Substitutions in a nanobody modelled against a Centruroides profilin-5-like protein

Target sequence: MSWSQYVTRLTNIPVGQGKCIFAAFHNLSDGKCFAQEPSRSPNVSPEEIKCIKRGFNSPGILFTSGVTLKGLRFVYLTSIDNTILARKRNLGCVIIKCPKLHAVLIGIYSCNETVNNVFKQMAEIVESCNYPSI

Starting nanobody sequence: QVQLQESGGGLVQAGGSLRLSCAASGTTISSSDGGWYRQAPGKEREFVATIFRGGRTFYADSVKGRFTISRDNAKNTVYLQMNSLKPEDTAVYYCAVFSRRRGLTEYWGQGTQVTVSS

Co-folded model of the target and the binder:
Amino acid sequence: MSWSQYVTRLTNIPVGQGKCIFAAFHNLSDGKCFAQEPSRSPNVSPEEIKCIKRGFNSPGILFTSGVTLKGLRFVYLTSIDNTILARKRNLGCVIIKCPKLHAVLIGIYSCNETVNNVFKQMAEIVESCNYPSI
Amino acid sequence: QVQLQESGGGLVQAGGSLRLSCAASGTTISSSDGGWYRQAPGKEREFVATIFRGGRTFYADSVKGRFTISRDNAKNTVYLQMNSLKPEDTAVYYCAVFSRRRGLTEYWGQGTQVTVSS
């Protein structure tokens, strides 16, 4: 399955079942997007990815800076198992580090979704990418 | 089934103190991350303080030295001790708990009003 098919899957999940309104893969080395949906949406910038990368190493800095995606500043909540959670009004985001790919998967979702459902959908994709089936 | 109940808010004069409590049921605070956020009228919700599982704490710059977050595992409760209160601290204060027991979940209280008069 291609990277584009993964991000398309996340945005095609039915409302209430963990649907993302935006999903993207970014390389951690240069911060560049290599797949996103919607494809014509603004990208998360390499500078925003650089801040996220630092936040994975030092989560405390995210309480000060927030988590900025496409120019929108989300309030940082917590980090659990290579996953950053943040919120902005009726939006939430889940950012999962994919260590073996040197990448991150970003999902933005609306308040009609639960973080658990979004995380479960995203984590399945990340597991396929980092830890191929045995 | 998880419920967070904030209490301890109210009206206080500048320079005064309040202690907010967040009593949790249906989840265990000792194995969770806990935090306080606030929202003033016309503003977005903002970070105040967090206590991670393991006890490490973080504070917003605007409250450092004045506020202290703590946890009482026996009472399954997170606290926010607020000293030297200022009118700019006026907001609804929300407790949040992030649980790892049944996947990745977040729980929010309904909020408690803190009003600091000059």

The site on the target includes a strand surface running from Val75 to Ile80, with Leu85 and Arg87 alongside. Helices contribute Pro59, Gly60 and Phe63 in one patch and Val115, Asn116, Phe119 and Lys120 in another. The nanobody meets the first patch mainly through CDR2 and the second through CDR3, while CDR1, CDR3 and framework residues cover the strands. Numbering is sequential along each chain and follows no antibody scheme. Every structure and outcome described here is computed, and none has been measured. Each mutant is built from and compared with the current lead, initially the starting nanobody.

L104G removes a CDR3 side chain that rests against target Ile80, Leu85 and Phe119, at a position whose backbone hydrogen-bonds to target Asn116. The substitution is predicted to be severely damaging. No reliable binding pose emerges, so new contacts cannot be assigned. Glycine probably leaves the hydrophobic patch uncovered and loosens the loop.

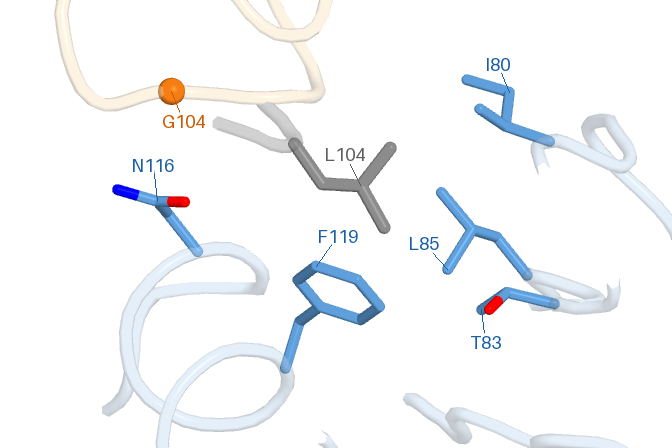
L104G laid onto the earlier design's pose near target Ile80, Leu85, Asn116 and Phe119, with the old side chain gray, the new residue orange and target residues blue. Only one of the repeated predictions is pictured each time, with dashes for its possible hydrogen bonds; the text goes by what most predictions agree on, which may be fewer bonds.

T50R replaces a small CDR2 residue that touches target Phe63. This mutant ranks far lower. Arg50 keeps that contact and hydrogen-bonds to target Thr78 and the Leu77 backbone, but nanobody Leu104 loses its backbone-to-backbone bond with Asn116. The long, charged side chain may crowd the site enough to shift CDR3.

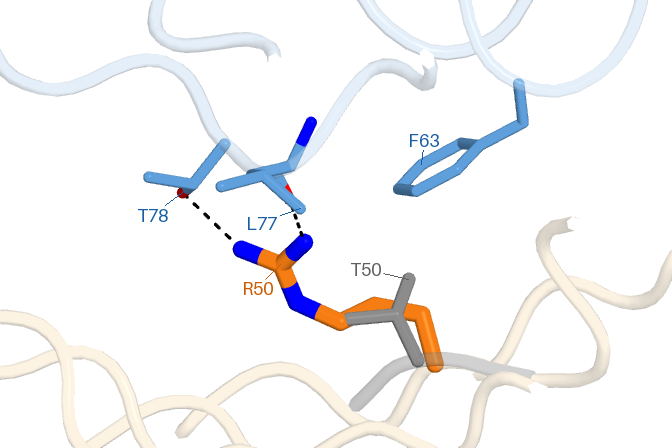
T50R with target Phe63, Leu77 and Thr78.

F98L alters the CDR3 ring that lies over target Leu77 and Thr78. It is predicted to be strongly damaging. Leu98 reaches the same residues, although nanobody Thr105 loses contact with target Asn116. A flat ring may cover the strand and support the loop better than a smaller, branched side chain.

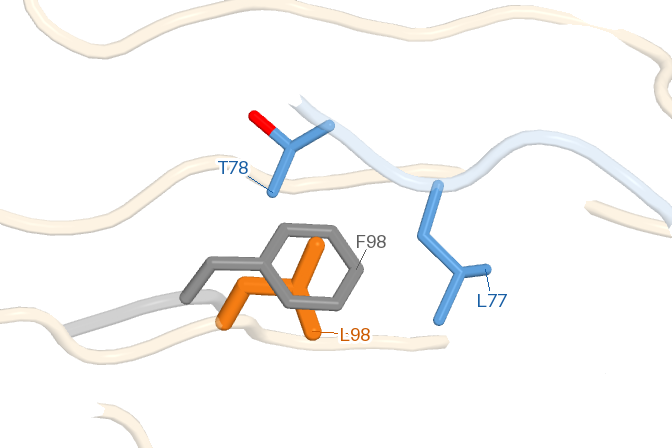
F98L with target Leu77 and Thr78.

T105N changes a CDR3 residue that sits against target Asn116. The mutant ranks higher and becomes the current lead. Asn105 touches the same partner, so the contacts do not explain the gain. Asparagine's different backbone preferences might suit this part of the loop.

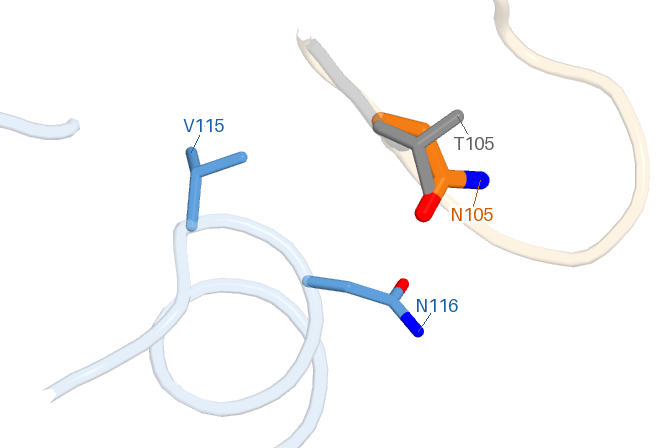
T105N with target Val115 and Asn116.

F58Y adds a hydroxyl to the CDR2 ring that meets target Gly60 and Phe63. It is predicted to be tolerated, ranking about level with the current lead, and is not retained. Tyr58 keeps both contacts, suggesting that the ring does the work and the hydroxyl adds little.

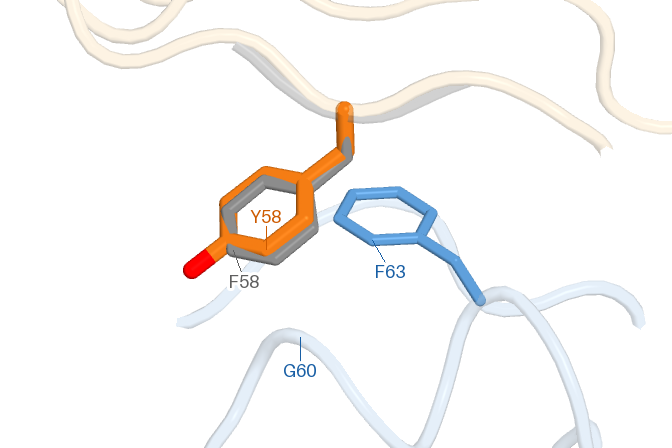
F58Y with target Gly60 and Phe63.

T50I puts a larger, nonpolar side chain in place of the threonine beside target Phe63. The mutant ranks lower. Ile50 still touches Phe63, and the contacts show no clear cause. Together with T50R, the result suggests limited room here or a preference for threonine's hydroxyl.

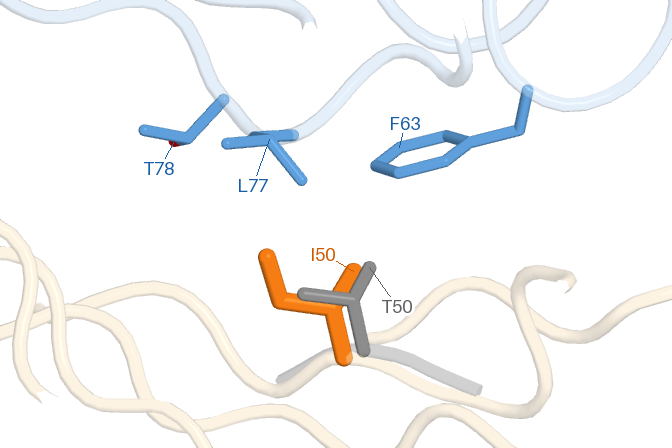
T50I with target Phe63, Leu77 and Thr78.

S99T/R102S/G103F changes CDR3 residues at the margin of the interface: Ser99 grazes target Ile80, while Arg102 and Gly103 graze target Asn116. The combination is predicted to be highly damaging. Thr99 remains marginal, Ser102 has no lasting partner, and Phe103 leans against target Phe119. Meanwhile nanobody Arg100 loses its contact with Phe119, and Leu104 loses its backbone bonds to Asn116. The new ring may displace the loop, though no substitution can be blamed individually.

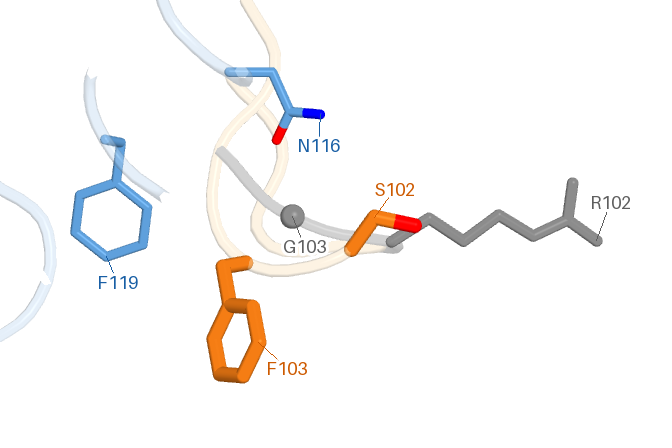
G103F and R102S with target Asn116 and Phe119.

D33G/T50R/E106D spans all three CDRs. Beforehand, Asp33 hydrogen-bonds to target Thr78, Thr50 touches Phe63, and Glu106 lies against Arg87 and forms a salt bridge with it. The mutant ranks lower. Gly33 makes no stable contact, and Arg50 again bonds to Thr78 and the Leu77 backbone. Asp106 keeps the salt bridge but now rests against Leu77, while nanobody Tyr37 gains a bond to the backbone of target Tyr76. The drop is smaller than for T50R alone, perhaps because glycine makes room for arginine, although the other differences between these mutants prevent a firm conclusion.

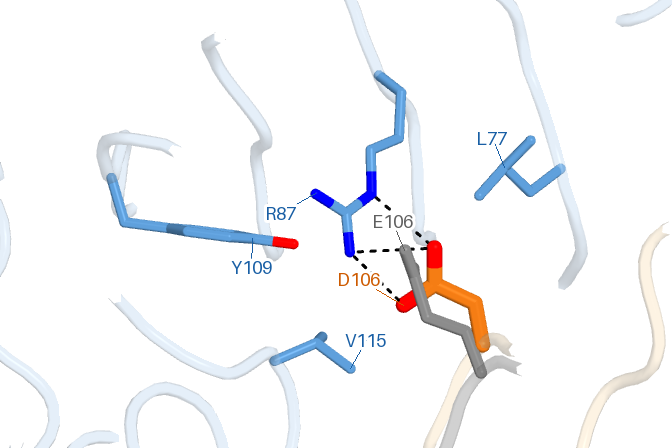
E106D with target Leu77, Arg87, Tyr109 and Val115.

T50V/F98T/L104V replaces the residues facing target Phe63, the Leu77–Thr78 strand and the Ile80–Leu85–Phe119 patch, respectively. It ranks much lower, and the prediction gives no dependable pose. Shrinking both large hydrophobic CDR3 side chains is a plausible cause, in keeping with F98L and L104G, but the share of each substitution is unknown.

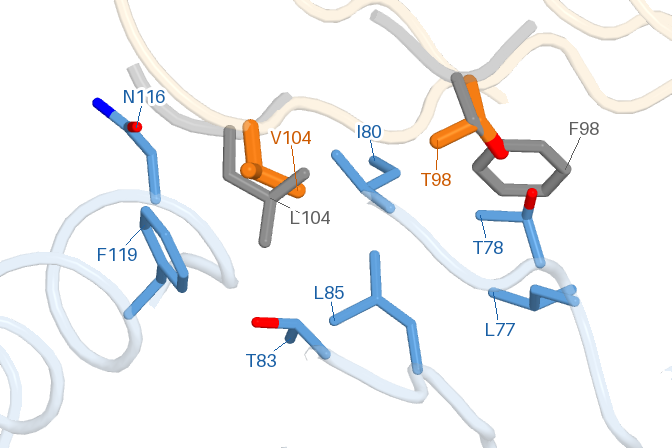
L104V and F98T with target Leu77, Thr78, Ile80, Leu85, Asn116 and Phe119.

G103D introduces an acid where glycine only brushes target Asn116. The substitution is predicted to be tolerated, with essentially no change in rank, and the current lead stays. Asp103 touches and hydrogen-bonds to Asn116 and forms a salt bridge with target Lys120. These probably exposed interactions may only offset the loss of bound water and of glycine's flexibility.

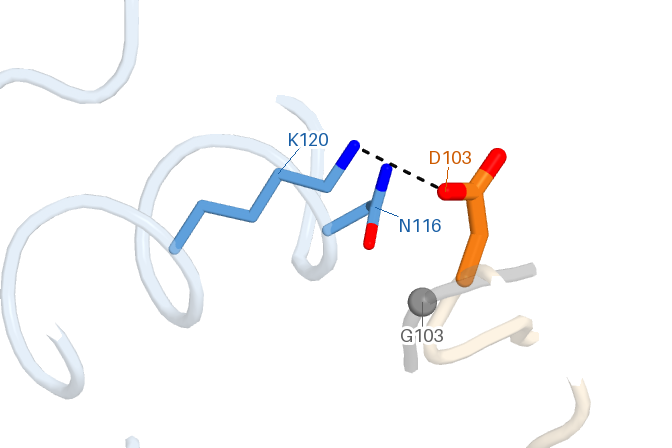
G103D with target Asn116 and Lys120.

D33N/F52W/F58Y modifies the aspartate bonded to target Thr78, the ring at position 52 against Phe63, and the ring at position 58 against Gly60 and Phe63. The combination is predicted to be advantageous and is carried forward as the current lead. Asn33 keeps the Thr78 bond and adds one to the backbone of target Ser79, as its amide can donate hydrogen bonds. Trp52 spreads across target Pro59, Phe63, Thr78 and Ser79 and hydrogen-bonds to Thr78, while Tyr58 also reaches Pro59. Nanobody Arg53 gains a salt bridge with target Asp81, although Tyr37 loses contact with Val75 and Glu106 lies less closely against Arg87. Because F58Y alone is neutral, the gain more likely involves positions 33 and 52, whose effects are not separated.

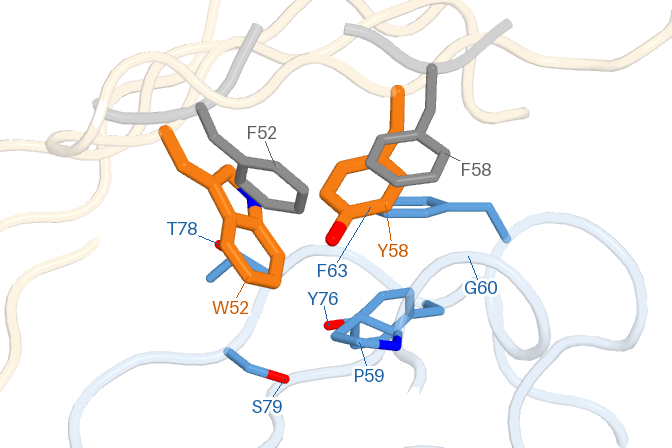
F52W and F58Y with target Pro59, Gly60, Phe63, Tyr76, Thr78 and Ser79.

F98M exchanges the ring over target Leu77 and Thr78 for a flexible, sulfur-containing chain. This mutant ranks lower. Met98 keeps both partners, and nanobody Trp52 gains a contact with target Tyr76. As with leucine, hydrophobicity alone appears insufficient without phenylalanine's shape.

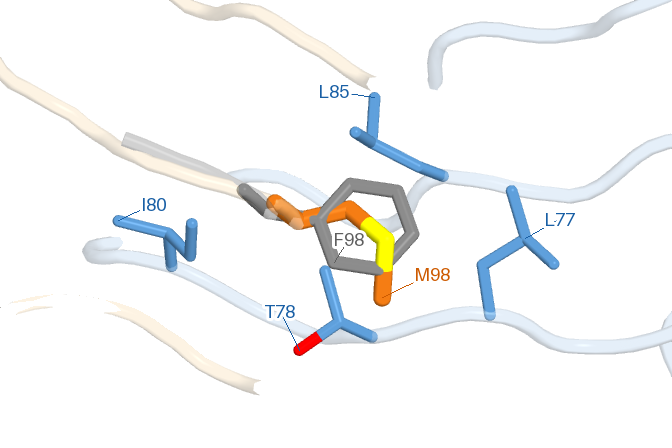
F98M with target Leu77, Thr78, Ile80 and Leu85.

R102G removes a CDR3 side chain that only skims target Asn116 and Lys120. It is predicted to be tolerated, leaving the rank about the same, and is not adopted. Gly102 hydrogen-bonds to Asn116 through its backbone. The arginine side chain probably contributes little.

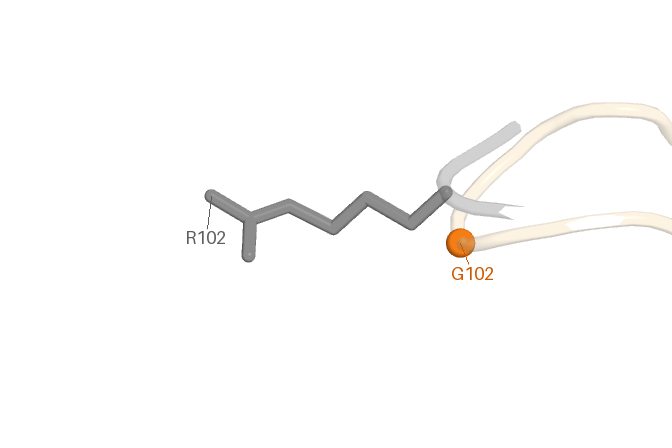
R102G, with no target residue close enough to be drawn.

W52F/R102Y/N105T reverts the tryptophan spanning target Pro59, Phe63, Thr78 and Ser79 and the asparagine beside target Asn116, and also replaces the peripheral Arg102. The result is predicted to be damaging. Phe52 retains Pro59 and Phe63 but loses Thr78 and Ser79, including the hydrogen bond. Tyr102 scarcely reaches Asn116, and Thr105 still touches it. Both reversions may contribute, though only position 105 has been tested alone.

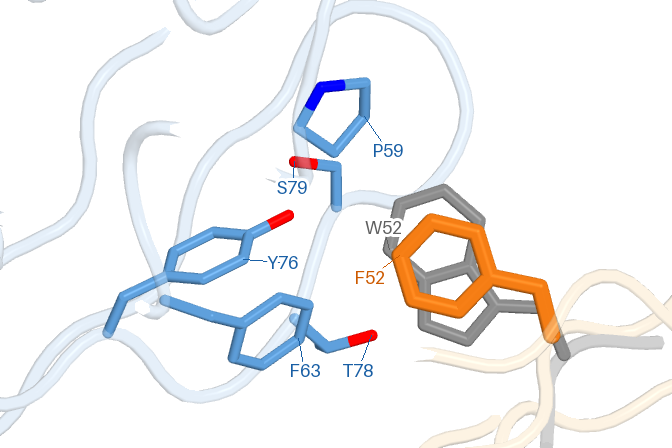
W52F with target Pro59, Phe63, Tyr76, Thr78 and Ser79.

N33V/F98Y/R100K changes the amide bonded to target Thr78 and Ser79, the ring over Leu77 and Thr78, and an arginine that lies along Ile80 and Phe119 and pairs with Asp81. The mutant ranks far lower. Val33 loses the hydrogen bonds and only brushes Thr78 and Ile80. Tyr98 extends to target Leu85, and Lys100 keeps Ile80 and the salt bridge but loses Phe119. Nanobody Leu104 also loses contact with target Thr83. The missing bonds and a hydroxyl placed among hydrophobic residues are both plausible, unseparated causes.

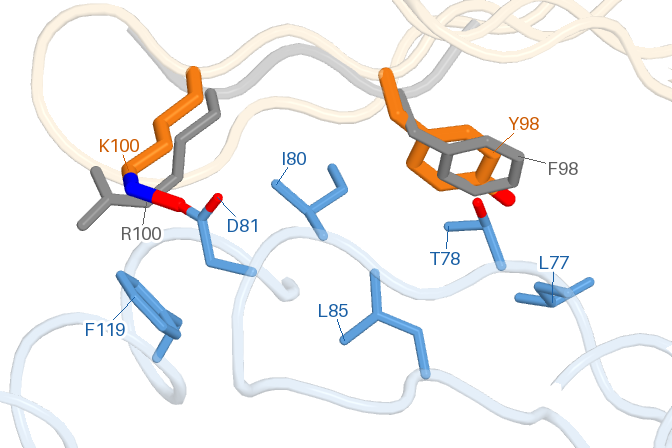
F98Y and R100K with target Leu77, Thr78, Ile80, Asp81, Leu85 and Phe119.

The best design overall carries D33N/F52W/F58Y/T105N. It ranks higher than the starting nanobody, and its interface is predicted with confidence.

Final nanobody sequence: QVQLQESGGGLVQAGGSLRLSCAASGTTISSSNGGWYRQAPGKEREFVATIWRGGRTYYADSVKGRFTISRDNAKNTVYLQMNSLKPEDTAVYYCAVFSRRRGLNEYWGQGTQVTVSS

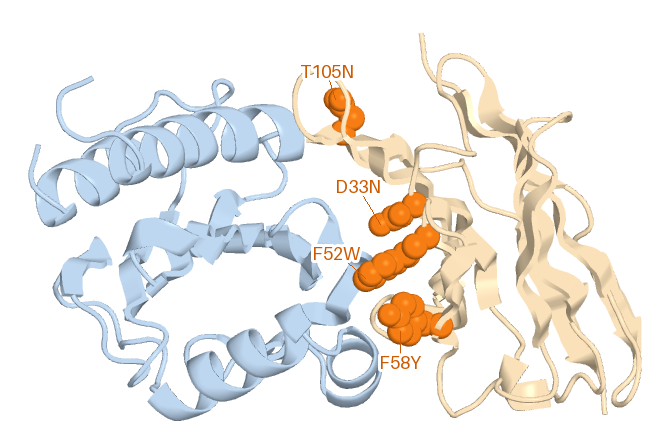
The whole final complex, with the target pale blue, the nanobody pale orange and the side chains that differ from the start shown as orange spheres.

For this target, the predictions favor a hydrophobic CDR3 core, with nanobody Phe98 over target Leu77 and Thr78, and Leu104 against Ile80, Leu85 and Phe119 with its backbone bonded to Asn116. They favor asparagine over threonine at position 105. Around target Pro59, Phe63 and Thr78, they favor a small threonine at 50, an aromatic ring at 58 and, as a group with Tyr58, tryptophan at 52 and a hydrogen-bonding asparagine at 33. Nanobody Arg53 and Arg100 pair with target Asp81, Glu106 with Arg87 and Glu44 with Lys88, while framework Tyr37 and Trp108 cover Leu77 and Phe47 meets Phe63; none of these is tested alone. Glycine at 102 or aspartate at 103 is tolerated without predicted benefit. The changes to avoid are enlarging position 50, replacing Phe98, shrinking Leu104, and adding contacts at the expense of the CDR3 backbone bonds to target Asn116.